User: A tyrosine stands out on one helix of this site, next to a strip of aliphatic side chains. The target is a bacterial ferritin-like diiron domain-containing protein, and the binder is an 82-residue minibinder. How do they fit together?

Target sequence: MLKENVKKQLIDGLNEDLAAELGTVIRCTYQAGKSFGLQGAELREILEKEVQDELRHASFLTDAIIDLGGEPTTAPQPFEKRDTLKAMLELDLKMETEGVENYKKHSQIADGLGDVELKVKLEEMAADEAGHAREIRRLLKGL

Starting binder: SSVADRFDERFVEFFQRFIKENKGKDVSGDDFEEALEKEAAEATEEAADEADEADDQDADDFWKQLGKGLKDFVAHLLRRRQ

The two are predicted to dock like this:
């Protein structure tokens, strides 16, 4: 595969990641607003920490895409609105799990370009998403 | 209410329009928040006959939190796209 084609593949992947991060900020803000009670307070705390991580990820991805010669997306990933805390958490777990897999995949593409810094940063972001997924799983177990 | 049910879609349209219209301009995160407040007010007014007051407050809270959270990112994005 030509090195230029691999770079385009990486830009497209990072834009999918950026869309997912922006979508997650919107989704978590919506879900926090719909949460009530003691379990709702715990969820809001987790979602606030997650949103901070997602915004750091979004800023990094914007820079990485531009540095590769790409155009960062402004189109957030859409999300389904769910009516129960359990359904919200199940959606969040699914999307966090997909995020882990996507960051792992894109880190391997960066490795293929010889970009060690980008590879390592994407792996760190995968680990952040895995931590979020673990916290969500713990909440689901207590329901 | 139509505002509460569709606020994410209207926000996304506003967000994308704001970025497009301010490319090449010196725009701050505070400018983004101010423009967002105007858009939120218009959305609330357009839905007033169909929404109750609780739905209006929920929509307003959502827009404020999202604007606060995203303002620095928007400023960063516009700086990098210059």
């Amino acid at each position: 595969m030509l090195k230029e084609n691999v770079k385009k593949q990486l830009i497209d992947g990072l834009n999918e990641d950026l869309a997912a991060e922006l979508g997650t900020v919107i989704r978590c803000t919506y879900q926090a607003g719909k949460s009530f009670g003691l379990q709702g307070a715990e969820l809001r705390e987790i979602l606030e920490k997650e949103v901070q991580d997602e915004l750091r990820h979004a800023s990094f991805l914007t820079d990485a895409i531009i540095d590769l010669g790409g155009e960062p997306t402004t189109a957030p990933q859409p999300f389904e609105k769910r009516d129960t805390l359990k359904a919200m958490l199940e959606l969040d777990l699914k999307m966090e799990t997909e995020g882990v897999e996507n960051y792992k995949k894109h880190s391997q593409i960066a490795d293929g370009l010889g970009d060690v810094e980008l590879k390592v940063k994407l792996e760190e972001m995968a680990a952040d998403e895995a931590g979020h997924a673990r916290e969500i799983r713990r909440l689901l177990k207590g329901l | 209410s139509s505002v509460a049910d569709r606020f994410d879609e209207r926000f996304v349209e506003f967000f994308q329009r704001f970025i497009k219209e301010n490319k090449g301009k010196d725009v701050s995160g505070d400018d983004f928040e101010e423009a967002l407040e105007k858009e939120a007010a218009e959305a609330t007014e357009e839905a007033a006959d169909e929404a109750d007051e609780a739905d209006d407050q929920d929509a307003d809270d959502f827009w404020k939190q999202l604007g606060k959270g995203l303002k620095d990112f928007v400023a960063h994005l516009l700086r990098r796209r210059q």

Reply: That tyrosine is the target's Y30. Binder helix 3 lies across it and the neighbouring helical surface, while binder helix 1 mostly follows the target loop from T74 to K81. All structures here are predictions, and each outcome comes from scoring a modelled interface, not from measurement.

User: What does Q16L do to the starting binder?

Reply: Q16, in helix 1, rests against target T74 and hydrogen-bonds to its backbone. With leucine, predicted binding is greatly reduced. The candidate cannot be placed reliably on the target, possibly because a hydrocarbon side chain offers nothing to the polar groups of that loop.

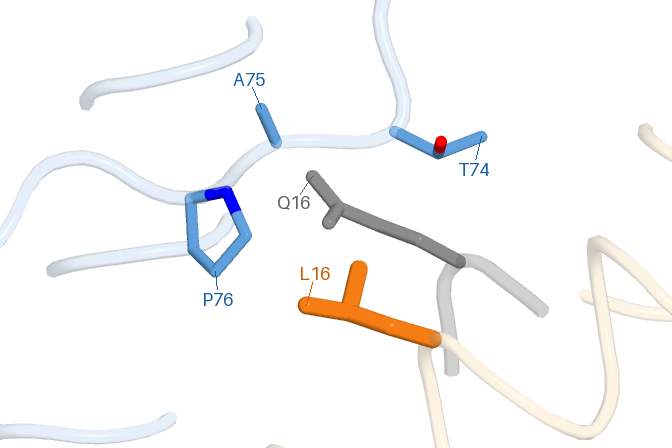
Q16L is shown near target T74, A75 and P76, with the old side chain gray, the new one orange and target residues blue. Here and below, any dashes link polar atoms that lie close in one sampled model; the text counts only contacts that most of the models share.

User: What about D8V?

Reply: D8, also in helix 1, forms a salt bridge with target K81. Predicted binding is improved, making this the best design so far. Valine touches target Y30, F79 and K81, which suggests that covering the two rings and the lysine's hydrocarbon stem is worth more than the charge pair.

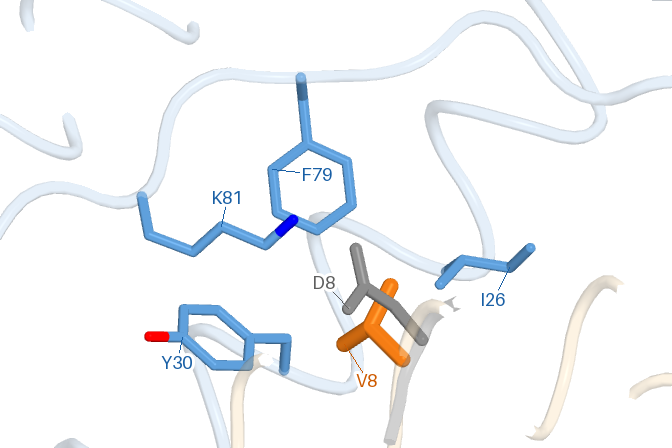
D8V is shown with target I26, Y30, F79 and K81.

User: With V8 in place, how does G69A fare?

Reply: G69, in helix 3, only grazes target L55. Predicted binding is essentially unchanged, so glycine stays. Alanine brushes target V25, V51 and L55, while binder L70 loses its contact with L55. The added methyl probably buries too little surface to matter.

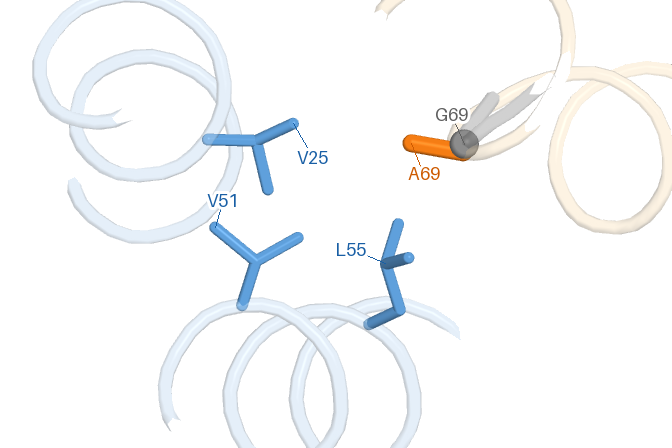
G69A appears beside target V25, V51 and L55.

User: And I19K?

Reply: I19, in helix 1, leans on target T74. This candidate is far inferior by the score and has no dependable bound arrangement. A flexible, charged lysine is probably a poor substitute for a compact nonpolar group against that threonine.

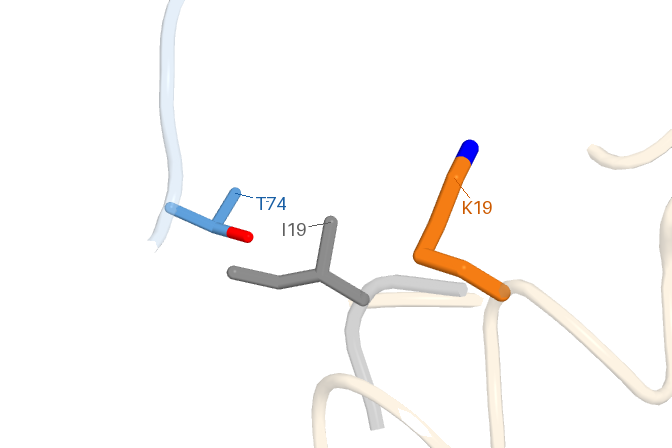
I19K is overlaid on the earlier design's pose beside target T74.

User: What happens with Q16R?

Reply: In the best design so far, Q16 touches target T74 and A75. Arginine leaves predicted binding about the same and is not kept. It preserves both contacts and hydrogen-bonds to T74, so a long polar side chain seems able to do glutamine's job.

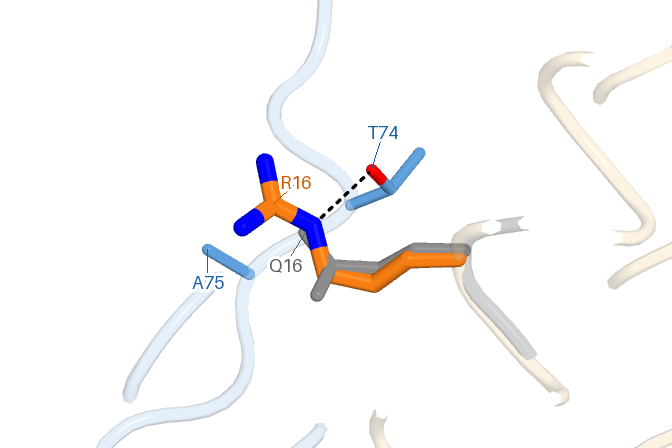
Q16R is shown against target T74 and A75.

User: How does L66Y compare?

Reply: L66, in helix 3, sits against target I26 and T29. The candidate is predicted to bind much more weakly. No reliable placement emerges, so any reason is tentative, but the larger, rigid ring may not fit where the helices meet.

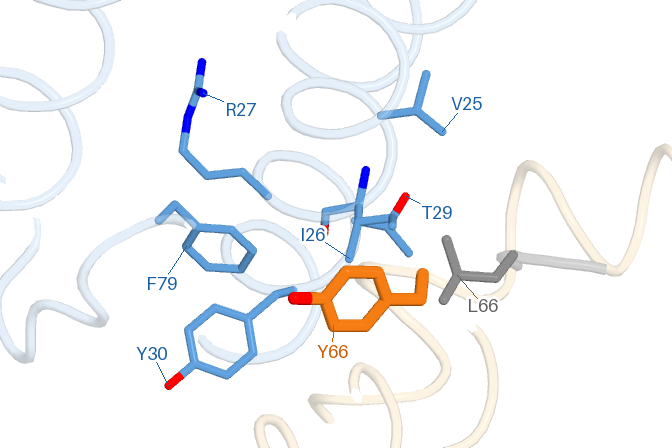
L66Y is laid onto the earlier design's pose near target V25, I26, T29 and Y30.

User: What does Q16H give?

Reply: It replaces the glutamine lying along target T74 and A75. By the score the two are about level, and Q16 stays. Histidine keeps both contacts and hydrogen-bonds to T74, including its backbone. It appears to suit this polar spot, though the added bonding brings no clear advantage.

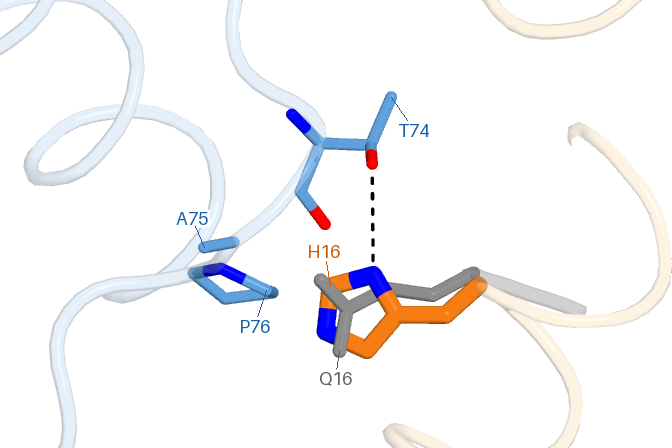
Q16H appears with target T74, A75 and P76.

User: And V8L?

Reply: V8 nestles among target Y30, F79 and K81. Predicted binding is effectively unchanged with leucine, so valine remains. Leucine reaches the same residues, while binder L70 loses touch with target L55. The patch apparently accepts either aliphatic shape.

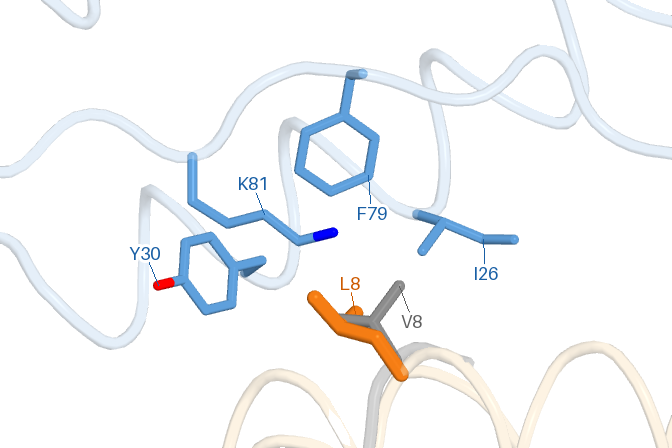
V8L is shown among target I26, Y30, F79 and K81.

User: How about Q16Y?

Reply: Again the starting point is glutamine against target T74 and A75. Predicted binding is sharply reduced. Tyrosine hardly reaches T74, and a new hydrogen bond from binder R80 to the backbone of target D63 does not compensate. Despite its hydroxyl, this large ring may be unable to settle against the loop as glutamine, arginine and histidine do.

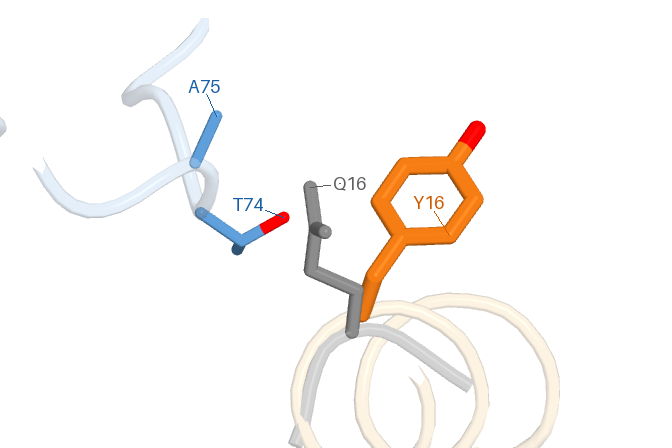
Q16Y is drawn beside target T74 and A75.

User: What is the effect of V8Y?

Reply: Valine's partners are target Y30, F79 and K81. The tyrosine candidate is inferior by the score. Y8 meets target I26 and F79 but gives up Y30 and K81. Binder D5 also loses its hydrogen bond to Y30, and binder Q16 and L70 part from target A75 and L55, respectively. The ring may be bulky enough to shift the wider interface.

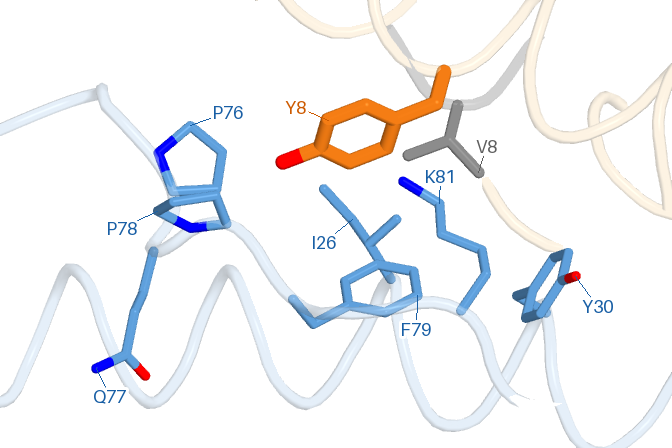
V8Y is shown with nearby target residues, including I26, Y30, F79 and K81.

User: What about L77E?

Reply: L77, in helix 3, contacts target P72. Glutamate greatly reduces predicted binding and leaves the binder's position uncertain. A likely reason is that a carboxylate must shed water to approach the proline ring, which offers no compensating charge.

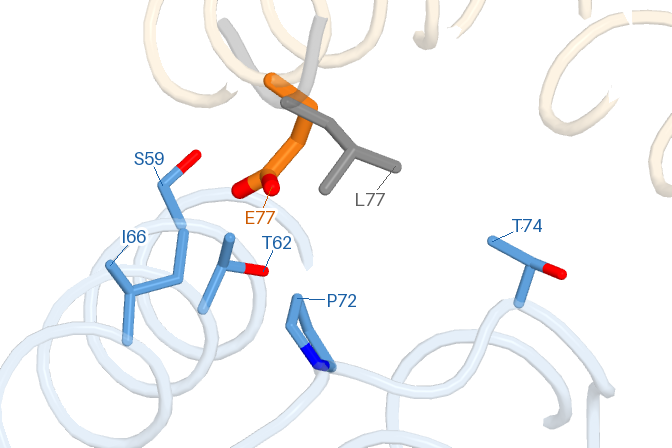
L77E is superimposed on the earlier design's pose near target T62, I66 and P72.

User: How does D61Y fare?

Reply: D61, in helix 3, has no consistent contact with the target. The candidate is predicted to bind more tightly, so D8V+D61Y becomes the best design so far. Tyrosine lies over target T29, A32, G33 and R44 and hydrogen-bonds to E48, although binder H76 loses its contact with target S59. The small alanine and glycine probably leave room for a flat ring, with a polar partner waiting at the edge.

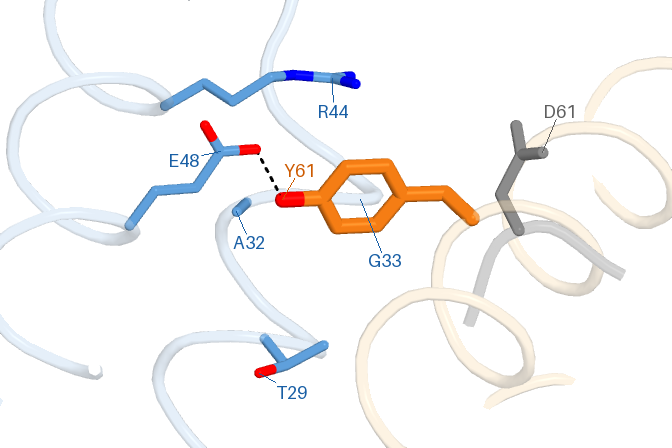
D61Y appears with target T29, A32, G33, R44 and E48.

User: And F15H on that design?

Reply: F15, in helix 1, spans target L22 and T74. Histidine is far inferior by the score, and no trustworthy complex is predicted. The smaller, more polar ring plausibly fails to fill the space between the target's helix and loop.

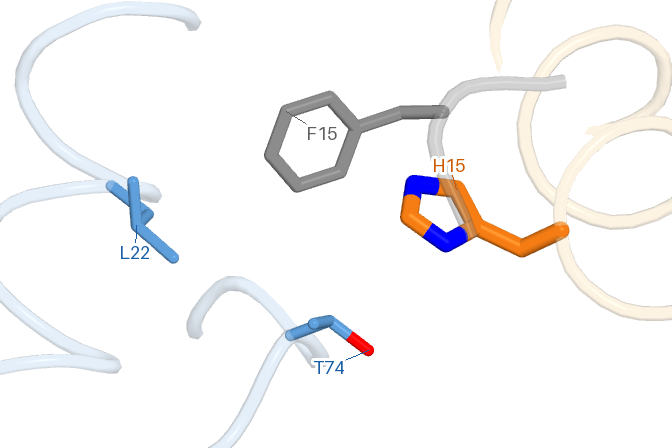
F15H is overlaid on the earlier design's pose with target L22 and T74.

User: What does L66H do?

Reply: The leucine covers target I26 and T29. Predicted binding is greatly reduced. Histidine retains only T29, and the interface rearranges: binder F73, H76 and L77 gain contacts with target L55, S59 and T62, respectively, while binder Q16 and L70 lose A75 and L55. Together with L66Y, this suggests that the position needs an aliphatic shape and dislikes rings bearing polar groups.

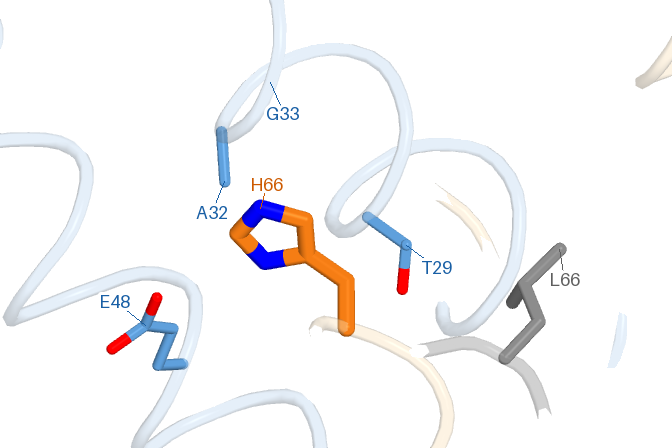
L66H is shown near target T29, A32, G33 and E48, with the old binder laid onto the new pose.

User: How about F7Y?

Reply: F7, in helix 1, makes no lasting target contact. Predicted binding is about unchanged, and phenylalanine stays. Tyrosine does not engage the target either, which probably explains why its hydroxyl matters so little.

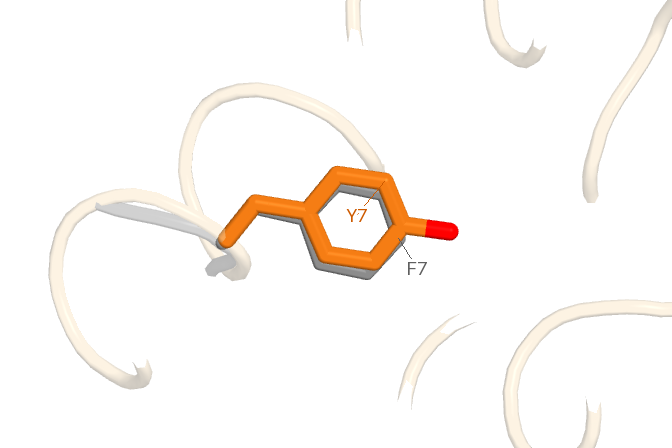
F7Y is shown with no target residue close enough to draw.

User: What happens with F73M?

Reply: F73, in helix 3, fits against target L18, L22, A58 and S59. The methionine candidate is predicted to bind far more weakly. It keeps all of those contacts except S59, a small difference that does not explain so large a drop.

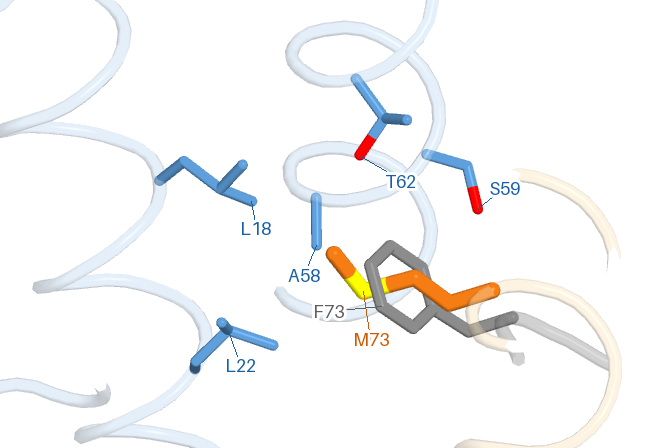
F73M appears among target L18, L22, A58, S59 and T62.

User: And D58F?

Reply: D58, in helix 3, just skims target G33 and K34. This replacement is superior by the score and joins D8V+D61Y in the best design so far. Phenylalanine settles against target Y30, G33 and K34, and binder Y61 gains close contact with target E48. The ring likely buries the tyrosine surface and lysine stem that the short aspartate leaves open.

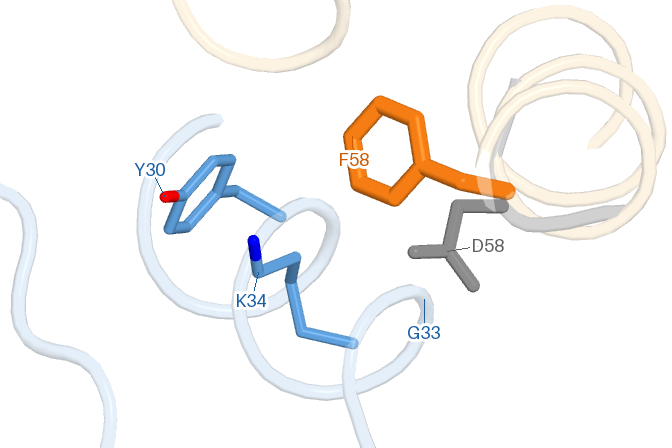
D58F is drawn with target Y30, G33 and K34.

User: How does F73W compare with that design?

Reply: F73 still touches target L18, L22, A58 and S59. Tryptophan is roughly equal by the score and is not carried forward. It contacts L18, L22 and A58 and hydrogen-bonds to target T62 and the A58 backbone. Meanwhile, binder F15 trades target T74 for P76, and binder H76 no longer rests against target D63. The gains and losses may cancel.

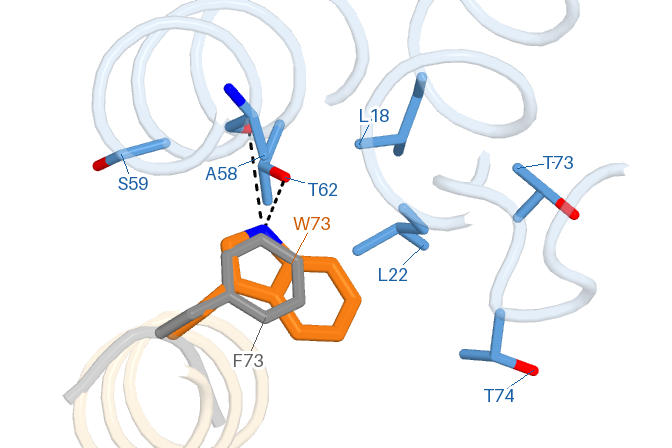
F73W is shown with surrounding target residues, including L18, L22, A58 and T62.

User: What about F73V?

Reply: This removes the same ring from target L18, L22, A58 and S59. Predicted binding is essentially unchanged, so F73 stays. Valine touches only A58. Binder H76 gains target S59 and T62, and binder L77 also reaches T62, while binder R80 loses target I66 and its salt bridges to D63 and D67. The new contacts may offset those losses, but neither size nor aromaticity explains why valine and tryptophan are tolerated and methionine is not.

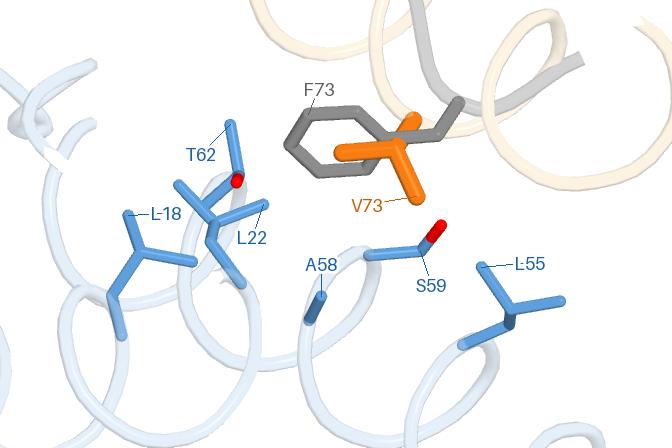
F73V appears with target L18, L22, L55, A58, S59 and T62.

User: Which design is best overall?

Reply: It is D8V+D58F+D61Y, whose predicted binding is greatly improved over the start and whose interface is modelled with confidence.

Its sequence: SSVADRFVERFVEFFQRFIKENKGKDVSGDDFEEALEKEAAEATEEAADEADEADDQFADYFWKQLGKGLKDFVAHLLRRRQ

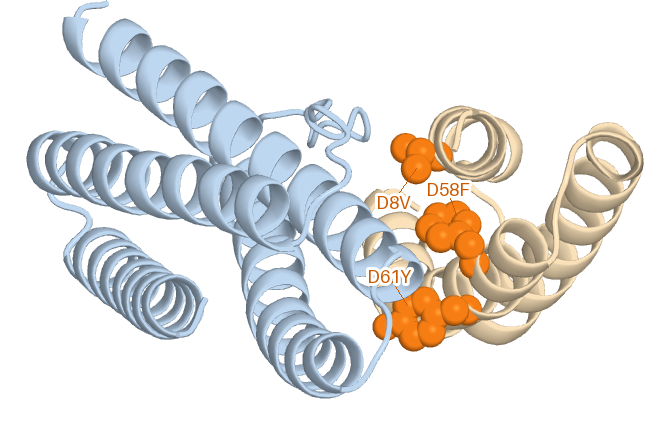
The whole final complex shows the target in pale blue and the binder in pale orange, with the side chains of D8V+D58F+D61Y as orange spheres.

User: So what does this target want from a binder?

Reply: The predictions favor covering the surface around target Y30 with nonpolar or aromatic side chains in place of aspartates. That means valine or leucine at binder position 8, where tyrosine seems too large, phenylalanine at 58, and at 61 a tyrosine that can lie over target A32 and G33 and reach E48.

They also favor keeping the binder's hydrophobic F15, I19, L66 and L77, which between them meet target L22, I26, T29, P72 and T74. Binder position 16 prefers glutamine, arginine or histidine beside the target loop, and position 73 accepts phenylalanine, tryptophan or valine. Binder R80 and R81 pair with the acidic edge of target D63, D67 and E71, though no replacement tests them directly, and one candidate loses the R80 bridges at no clear predicted cost.

The replacements to avoid, by these predictions, are charged residues or polar rings at 15, 19, 66 and 77, leucine or tyrosine at 16, and methionine at 73. Small additions that scarcely reach the target, as at 7 and 69, are expected to offer little.